Q: A phenylalanine sits where the oily and charged halves of this site meet, on 4-carboxymuconolactone decarboxylase from Bacillota.

The target is: MANGRYEQGLKVLKELNGSEDFPPLEAIRSFYPAFADFIVSNGFADVYTRPGLDVKQRELVTLSSLITQGAADQLDFHIHAALNVGLSPTEIVELVLHCSAYVGFPKAIAALGVVMRIFKERGVQI

The starting minibinder, 63 residues long, is: SELFRRLQQAVDDHERLRDDAYEAAGLDPDSVNLEEIPPAARREIDRARIRAFRLFYEVVAAN

Predicted starting complex, target first:
Amino acid sequence: MANGRYEQGLKVLKELNGSEDFPPLEAIRSFYPAFADFIVSNGFADVYTRPGLDVKQRELVTLSSLITQGAADQLDFHIHAALNVGLSPTEIVELVLHCSAYVGFPKAIAALGVVMRIFKERGVQI
Amino acid sequence: SELFRRLQQAVDDHERLRDDAYEAAGLDPDSVNLEEIPPAARREIDRARIRAFRLFYEVVAAN
């Protein structure tokens, strides 16, 4: 009952975001309320609760995709999310280094820049 | 706009397809047990979800 689809999506979002305050979702809600609900119920509930990958594995996949795309804003959110769900600073740096073999050094260096800024912001050491 | 209407339709189509598949499987649509949905229906639900998110990106890119 308390763990319905939407509520499970909010739980996943809170775990990734580290808090219940998520301004990007609220911006989407002001633009298209039904799509904000769709993101929570489908993007966070239906996809993230599938048993084939755990949340840490899913964040590694997401980070790799975002590094490849060069999507800095989404990369910022998901590096925070990776730390929130228990990926170590070492694992995140190793992911970026691994990606360098596939995306090339410019994109890998840009991603590392975002990683190091966030590690500094959070007081996190390798 | 026509692109935004297509996005709205894609969202509605996904939700109806998902609800129908859950009910046909005897599952509560308010649950997240998508793995218990038959594979063919699960693939259709996933395809509809991907279409809706791709249309959303198109709406954002158009603005």

How do they fit together?

A: Every structure and binding effect here is computed, with nothing measured. That residue, target F38, adjoins a hydrophobic patch of I28, F31, Y32, F35 and I39. Beyond it lie target N42, R5, D46 and R50. Two binder helices cover the patch and, with their connecting loop, reach the charges.

Q: Would D46N with R49H in the binder be a gain or a loss for binding?

A: A predicted loss. Binder D46 forms a salt bridge with target R50, and binder R49 with target D46. The mutant has no reliable placement, perhaps because these largely neutral replacements sustain neither pair.

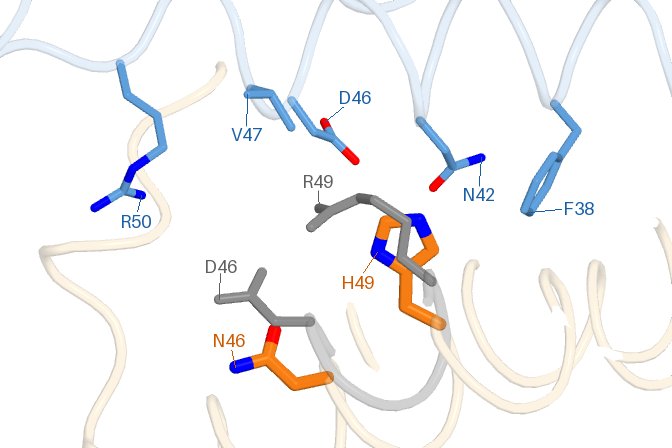
Binder R49H and D46N, old side chains gray and new ones orange, with target D46, V47 and R50 in blue. Throughout, dashed lines are the polar contacts of just the one model drawn; the text goes by what most predictions agree on, which may be fewer bonds.

Q: What happens to binding with Q8W, R42I and R49K?

A: It is predicted to deteriorate. In the baseline, still the starting design, Q8 touches target Y32, R42 sits near like-charged target R50, and R49 pairs with target D46. Lysine keeps that charge, but the mutant's position is uncertain and the cause unresolved.

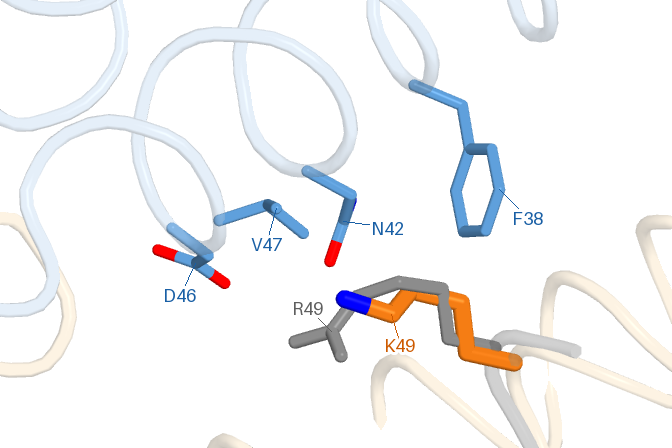
R49K overlaid on the earlier pose, near target N42, D46 and V47.

Q: Can I order L7M, E15N and F53G without worrying about losing binding?

A: No, modelled binding drops. Binder L7 and F53 both rest on target F35, while E15 pairs with target R5. No clear complex emerges; glycine plausibly leaves a cavity and loosens the helix, though the other changes may contribute.

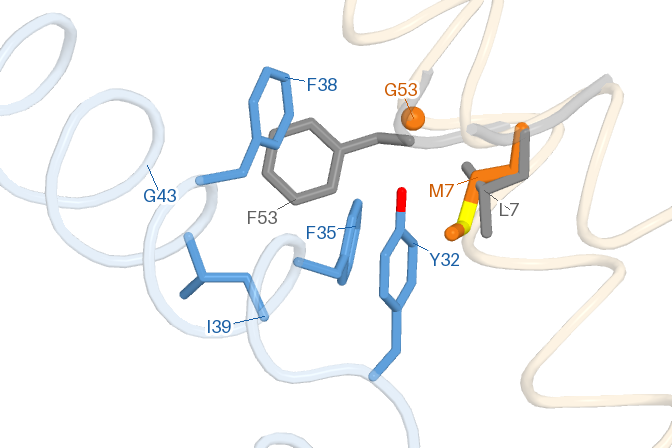
F53G and L7M overlaid on the earlier pose, near target Y32, F35, F38 and I39.

Q: Do Q8F, E15Q and D30E improve recognition of the target?

A: No, predicted recognition worsens, with no settled fit. Binder Q8 meets target Y32, while E15 and D30 hold target R5 by its side chain and backbone respectively. Neutralizing one acid and lengthening the other may loosen that grip.

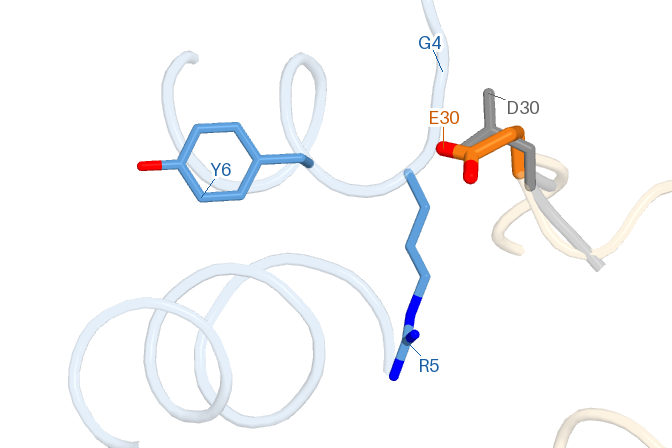
D30E overlaid on the earlier pose, beside target G4 and R5.

Q: Would E15Y, L34I and F53H be a gain or a loss?

A: A computed loss, leaving the docking uncertain. Binder L34 only grazes target R50, but E15 pairs with target R5 and F53 lies against target F35, F38 and I39. Losing the acid or making that ring polar could each hurt.

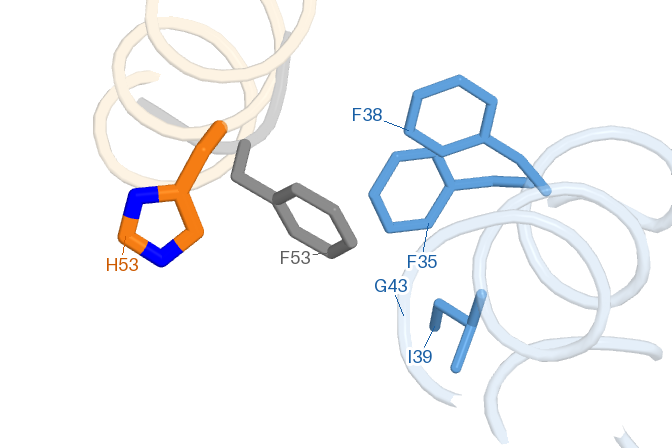
F53H overlaid on the earlier pose, near target F35, F38 and I39.

Q: What happens when the binder carries V32A and R49Q?

A: Binding is expected to weaken. Binder V32 nestles among target R5, Q8, A45 and T49, and alanine would fill less of that space. Glutamine lacks the charge R49 offers target D46. Both explanations are inferences, since the new contacts are undefined.

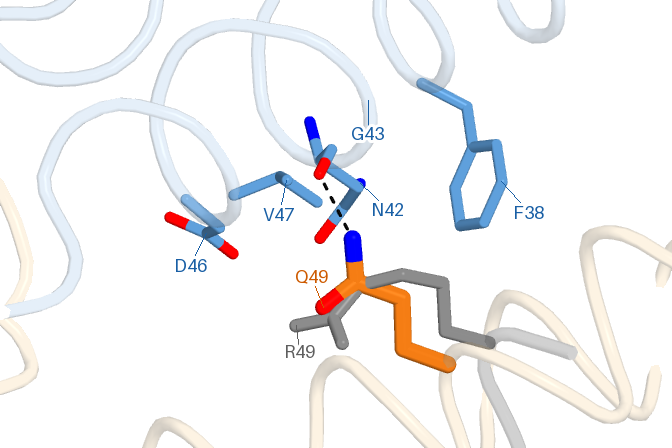
R49Q beside target N42, D46 and V47.

Q: Can I safely order L7K, D30N and E35M?

A: No, binding is predicted to drop. Binder L7 lies on target Y32 and F35, D30 holds target R5's backbone, and E35 touches target P51. A charge among aromatic rings seems costly, though no dependable arrangement confirms it.

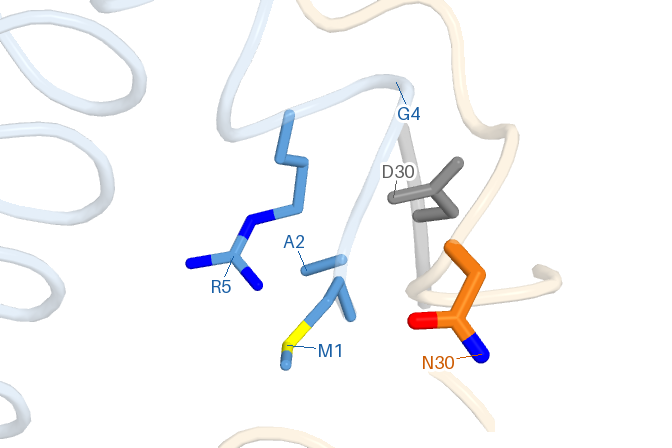
D30N beside target G4 and R5.

Q: Do R42N, R49Y and F56L confer better recognition?

A: No, modelled recognition worsens and the fit is unclear. Removing binder R42's charge near target R50 apparently cannot offset replacing R49, which pairs with target D46, and shrinking F56, which covers target I28 and F35.

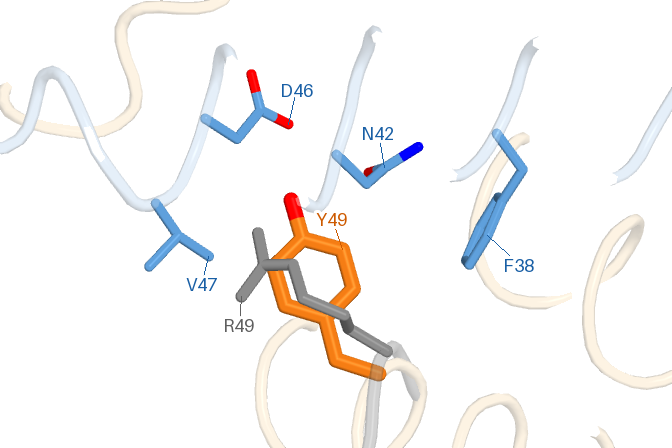
R49Y overlaid on the earlier pose, near target N42, D46 and V47.

Q: Are H14Q, R18Y and E35V a gain or a loss?

A: A predicted loss. Binder H14 hydrogen-bonds to target N42, R18 pairs with target D46, and E35 meets target P51. Giving up the salt bridge may matter, but the mutant cannot be placed well enough to tell.

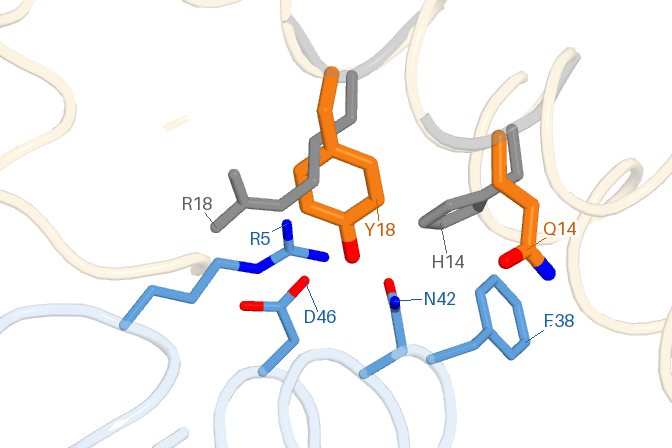
H14Q and R18Y overlaid on the earlier pose, near target R5, F38, N42 and D46.

Q: What happens to binding with H14T and L34M?

A: Predicted binding improves greatly, and this becomes the baseline. Binder T14 keeps histidine's contact with target F38 but drops its hydrogen bond to target N42, which binder R49 now engages. Where L34 skimmed target R50, M34 lies against target D46, as binder R18 now does too. A smaller helix residue and a flexible loop residue may let the surfaces settle closer, though neither change is isolated.

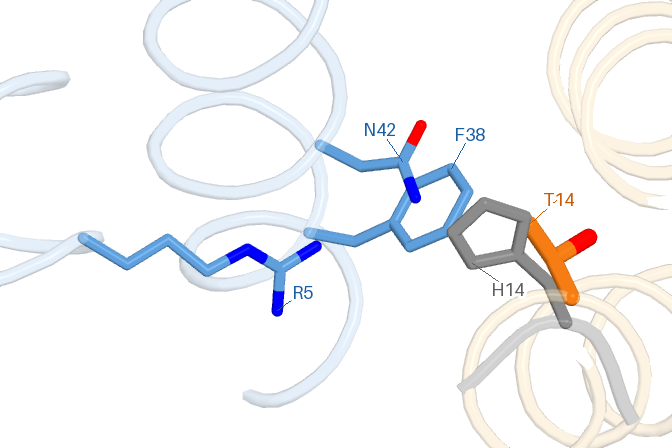
H14T beside target R5, F38 and N42.

Q: Can I add T14F, V32P and M34P without losing binding?

A: No, expected binding falls sharply, with no convincing complex. Phenylalanine may crowd target F38 where binder T14 fits. The prolines may distort the loop that sets V32 against target R5 and M34 against target D46.

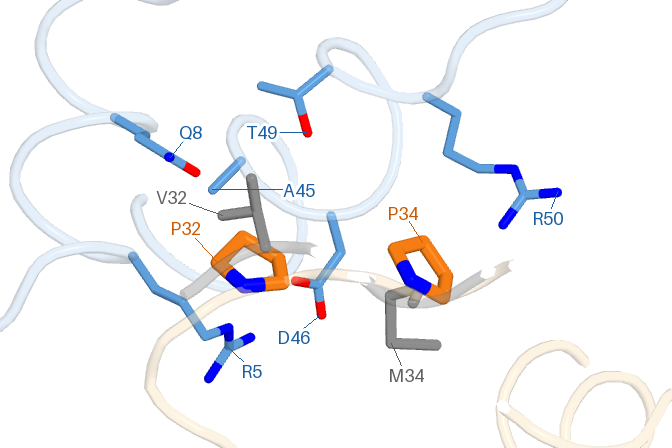
V32P and M34P near target R5, Q8, D46 and R50.

Q: Do Q8K, R42D and F56W improve recognition?

A: Yes, predicted recognition improves, making this the baseline. Binder K8 rests on target Y32, which Q8 only brushes in the preceding baseline. D42 turns a like-charge encounter with target R50 into a salt bridge, while binder D46 loses its own bridge there. W56 keeps target I28 and F35 and also reaches F31. Charge matching and broader packing plausibly share the credit.

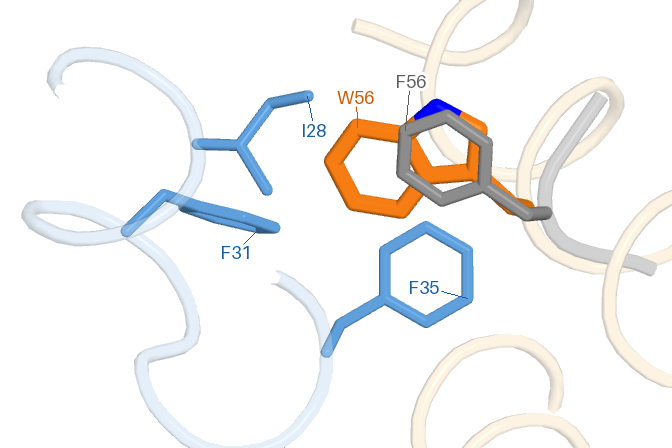
F56W beside target I28, F31 and F35.

Q: Would F4M, N33K and I37V be a gain or a loss?

A: A large predicted loss, with the binder's placement in doubt. Binder F4 lies against target F31 and Y32, while loop residues N33 and I37 make no lasting target contact. The contacts don't explain so large a fall.

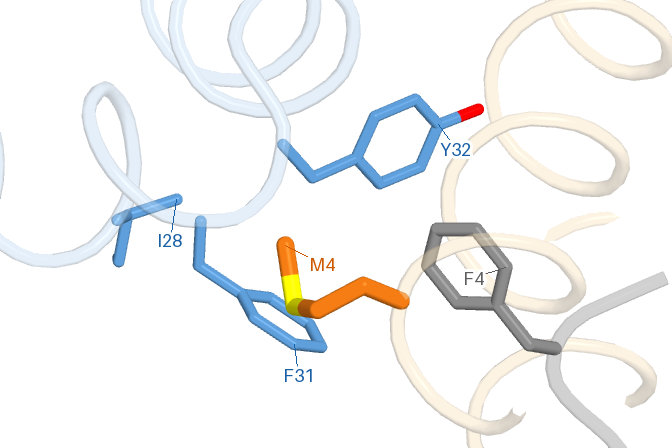
F4M overlaid on the earlier pose, near target I28, F31 and Y32.

Q: What happens with R49I and F53W?

A: Modelled binding deteriorates badly, leaving no trustworthy fit. Binder R49 touches target V47 and hydrogen-bonds to target N42, a bond isoleucine's side chain cannot make. Tryptophan may also overfill F53's space among target F35, F38 and I39.

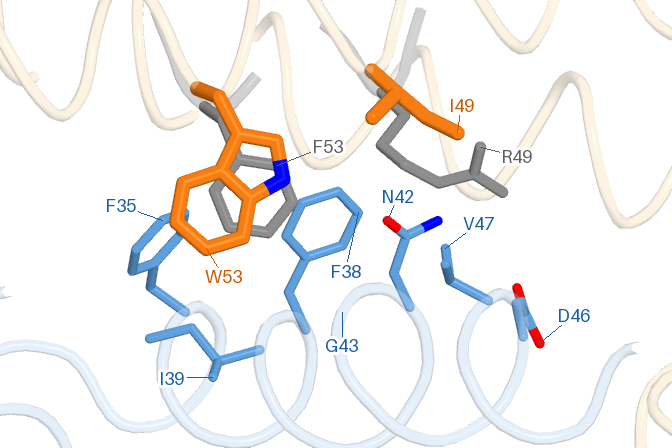
F53W and R49I near target F35, F38, I39, N42 and V47.

Q: Can I order F4M, R18M and W56F without concern?

A: No, predicted binding drops steeply. Binder R18 pairs with target D46, while F4 and W56 both touch target F31. The new contacts are uncertain, but removing a salt bridge while trimming aromatic cover could explain it.

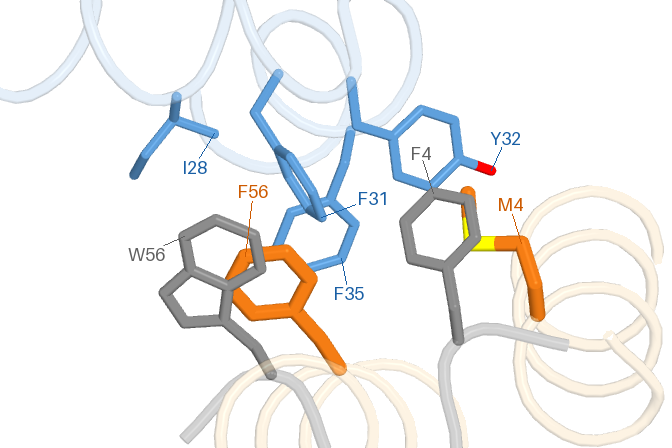
W56F and F4M near target I28, F31, Y32 and F35.

Q: Do F4M, N33K and Y57D confer improved recognition?

A: Yes, computed recognition improves, and this becomes the baseline. Binder M4 keeps F4's contacts with target F31 and Y32, and binder positions 33 and 57 have no steady target contact before or after, so contacts don't explain the gain. The same F4M and N33K fare far worse alongside I37V, suggesting that I37V harms, Y57D helps, or both, perhaps through the binder's own fold.

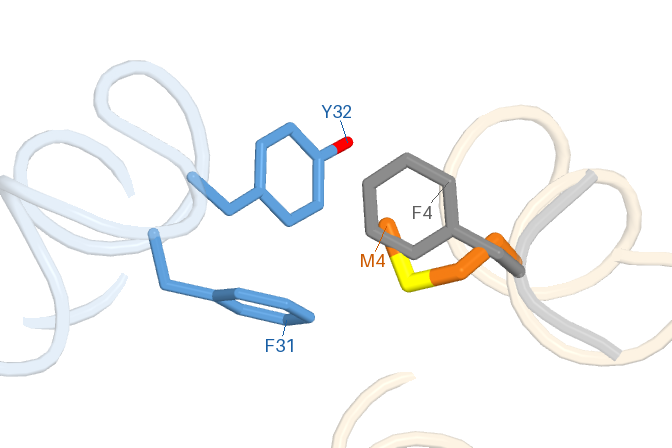
F4M beside target F31 and Y32.

Q: Which design is best overall?

A: That mutant, predicted to bind far better than the start. It carries F4M, Q8K, H14T, N33K, L34M, R42D, F56W and Y57D.

Its sequence is: SELMRRLKQAVDDTERLRDDAYEAAGLDPDSVKMEEIPPAADREIDRARIRAFRLWDEVVAAN

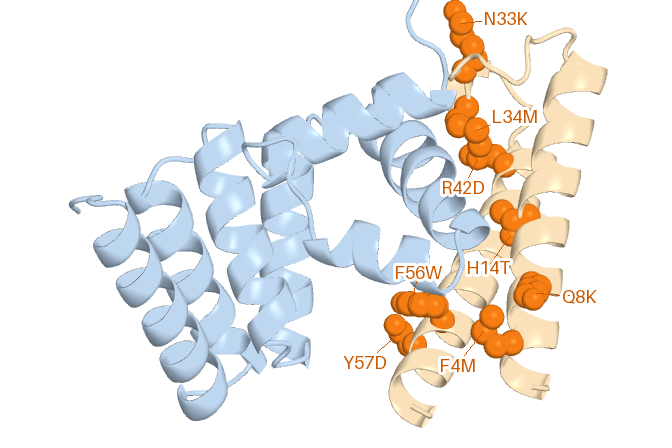
The whole final complex, target pale blue and binder pale orange, with side chains that differ from the start as orange spheres.

Q: What does this target want from a binder?

A: The predictions favor hydrophobic cover for the aromatic patch, from binder M4, L7, V11, A52, F53, W56 and V59, with a compact T14 beside target F38. They also favor matched polar partners: binder E15 for target R5, R18 for target D46, D42 for target R50, and R49 for target N42. In the binder's loop, D30 holds target R5's backbone while V32 and M34 supply nonpolar packing.

Because the changes come in groups, single-position lessons are tentative. Still, the predictions disfavor mutants that strip the charge from binder E15 or R18, replace R49 or F53, put a charge at position 7 or a bulky ring at 14, or bring prolines into the loop at 32 and 34.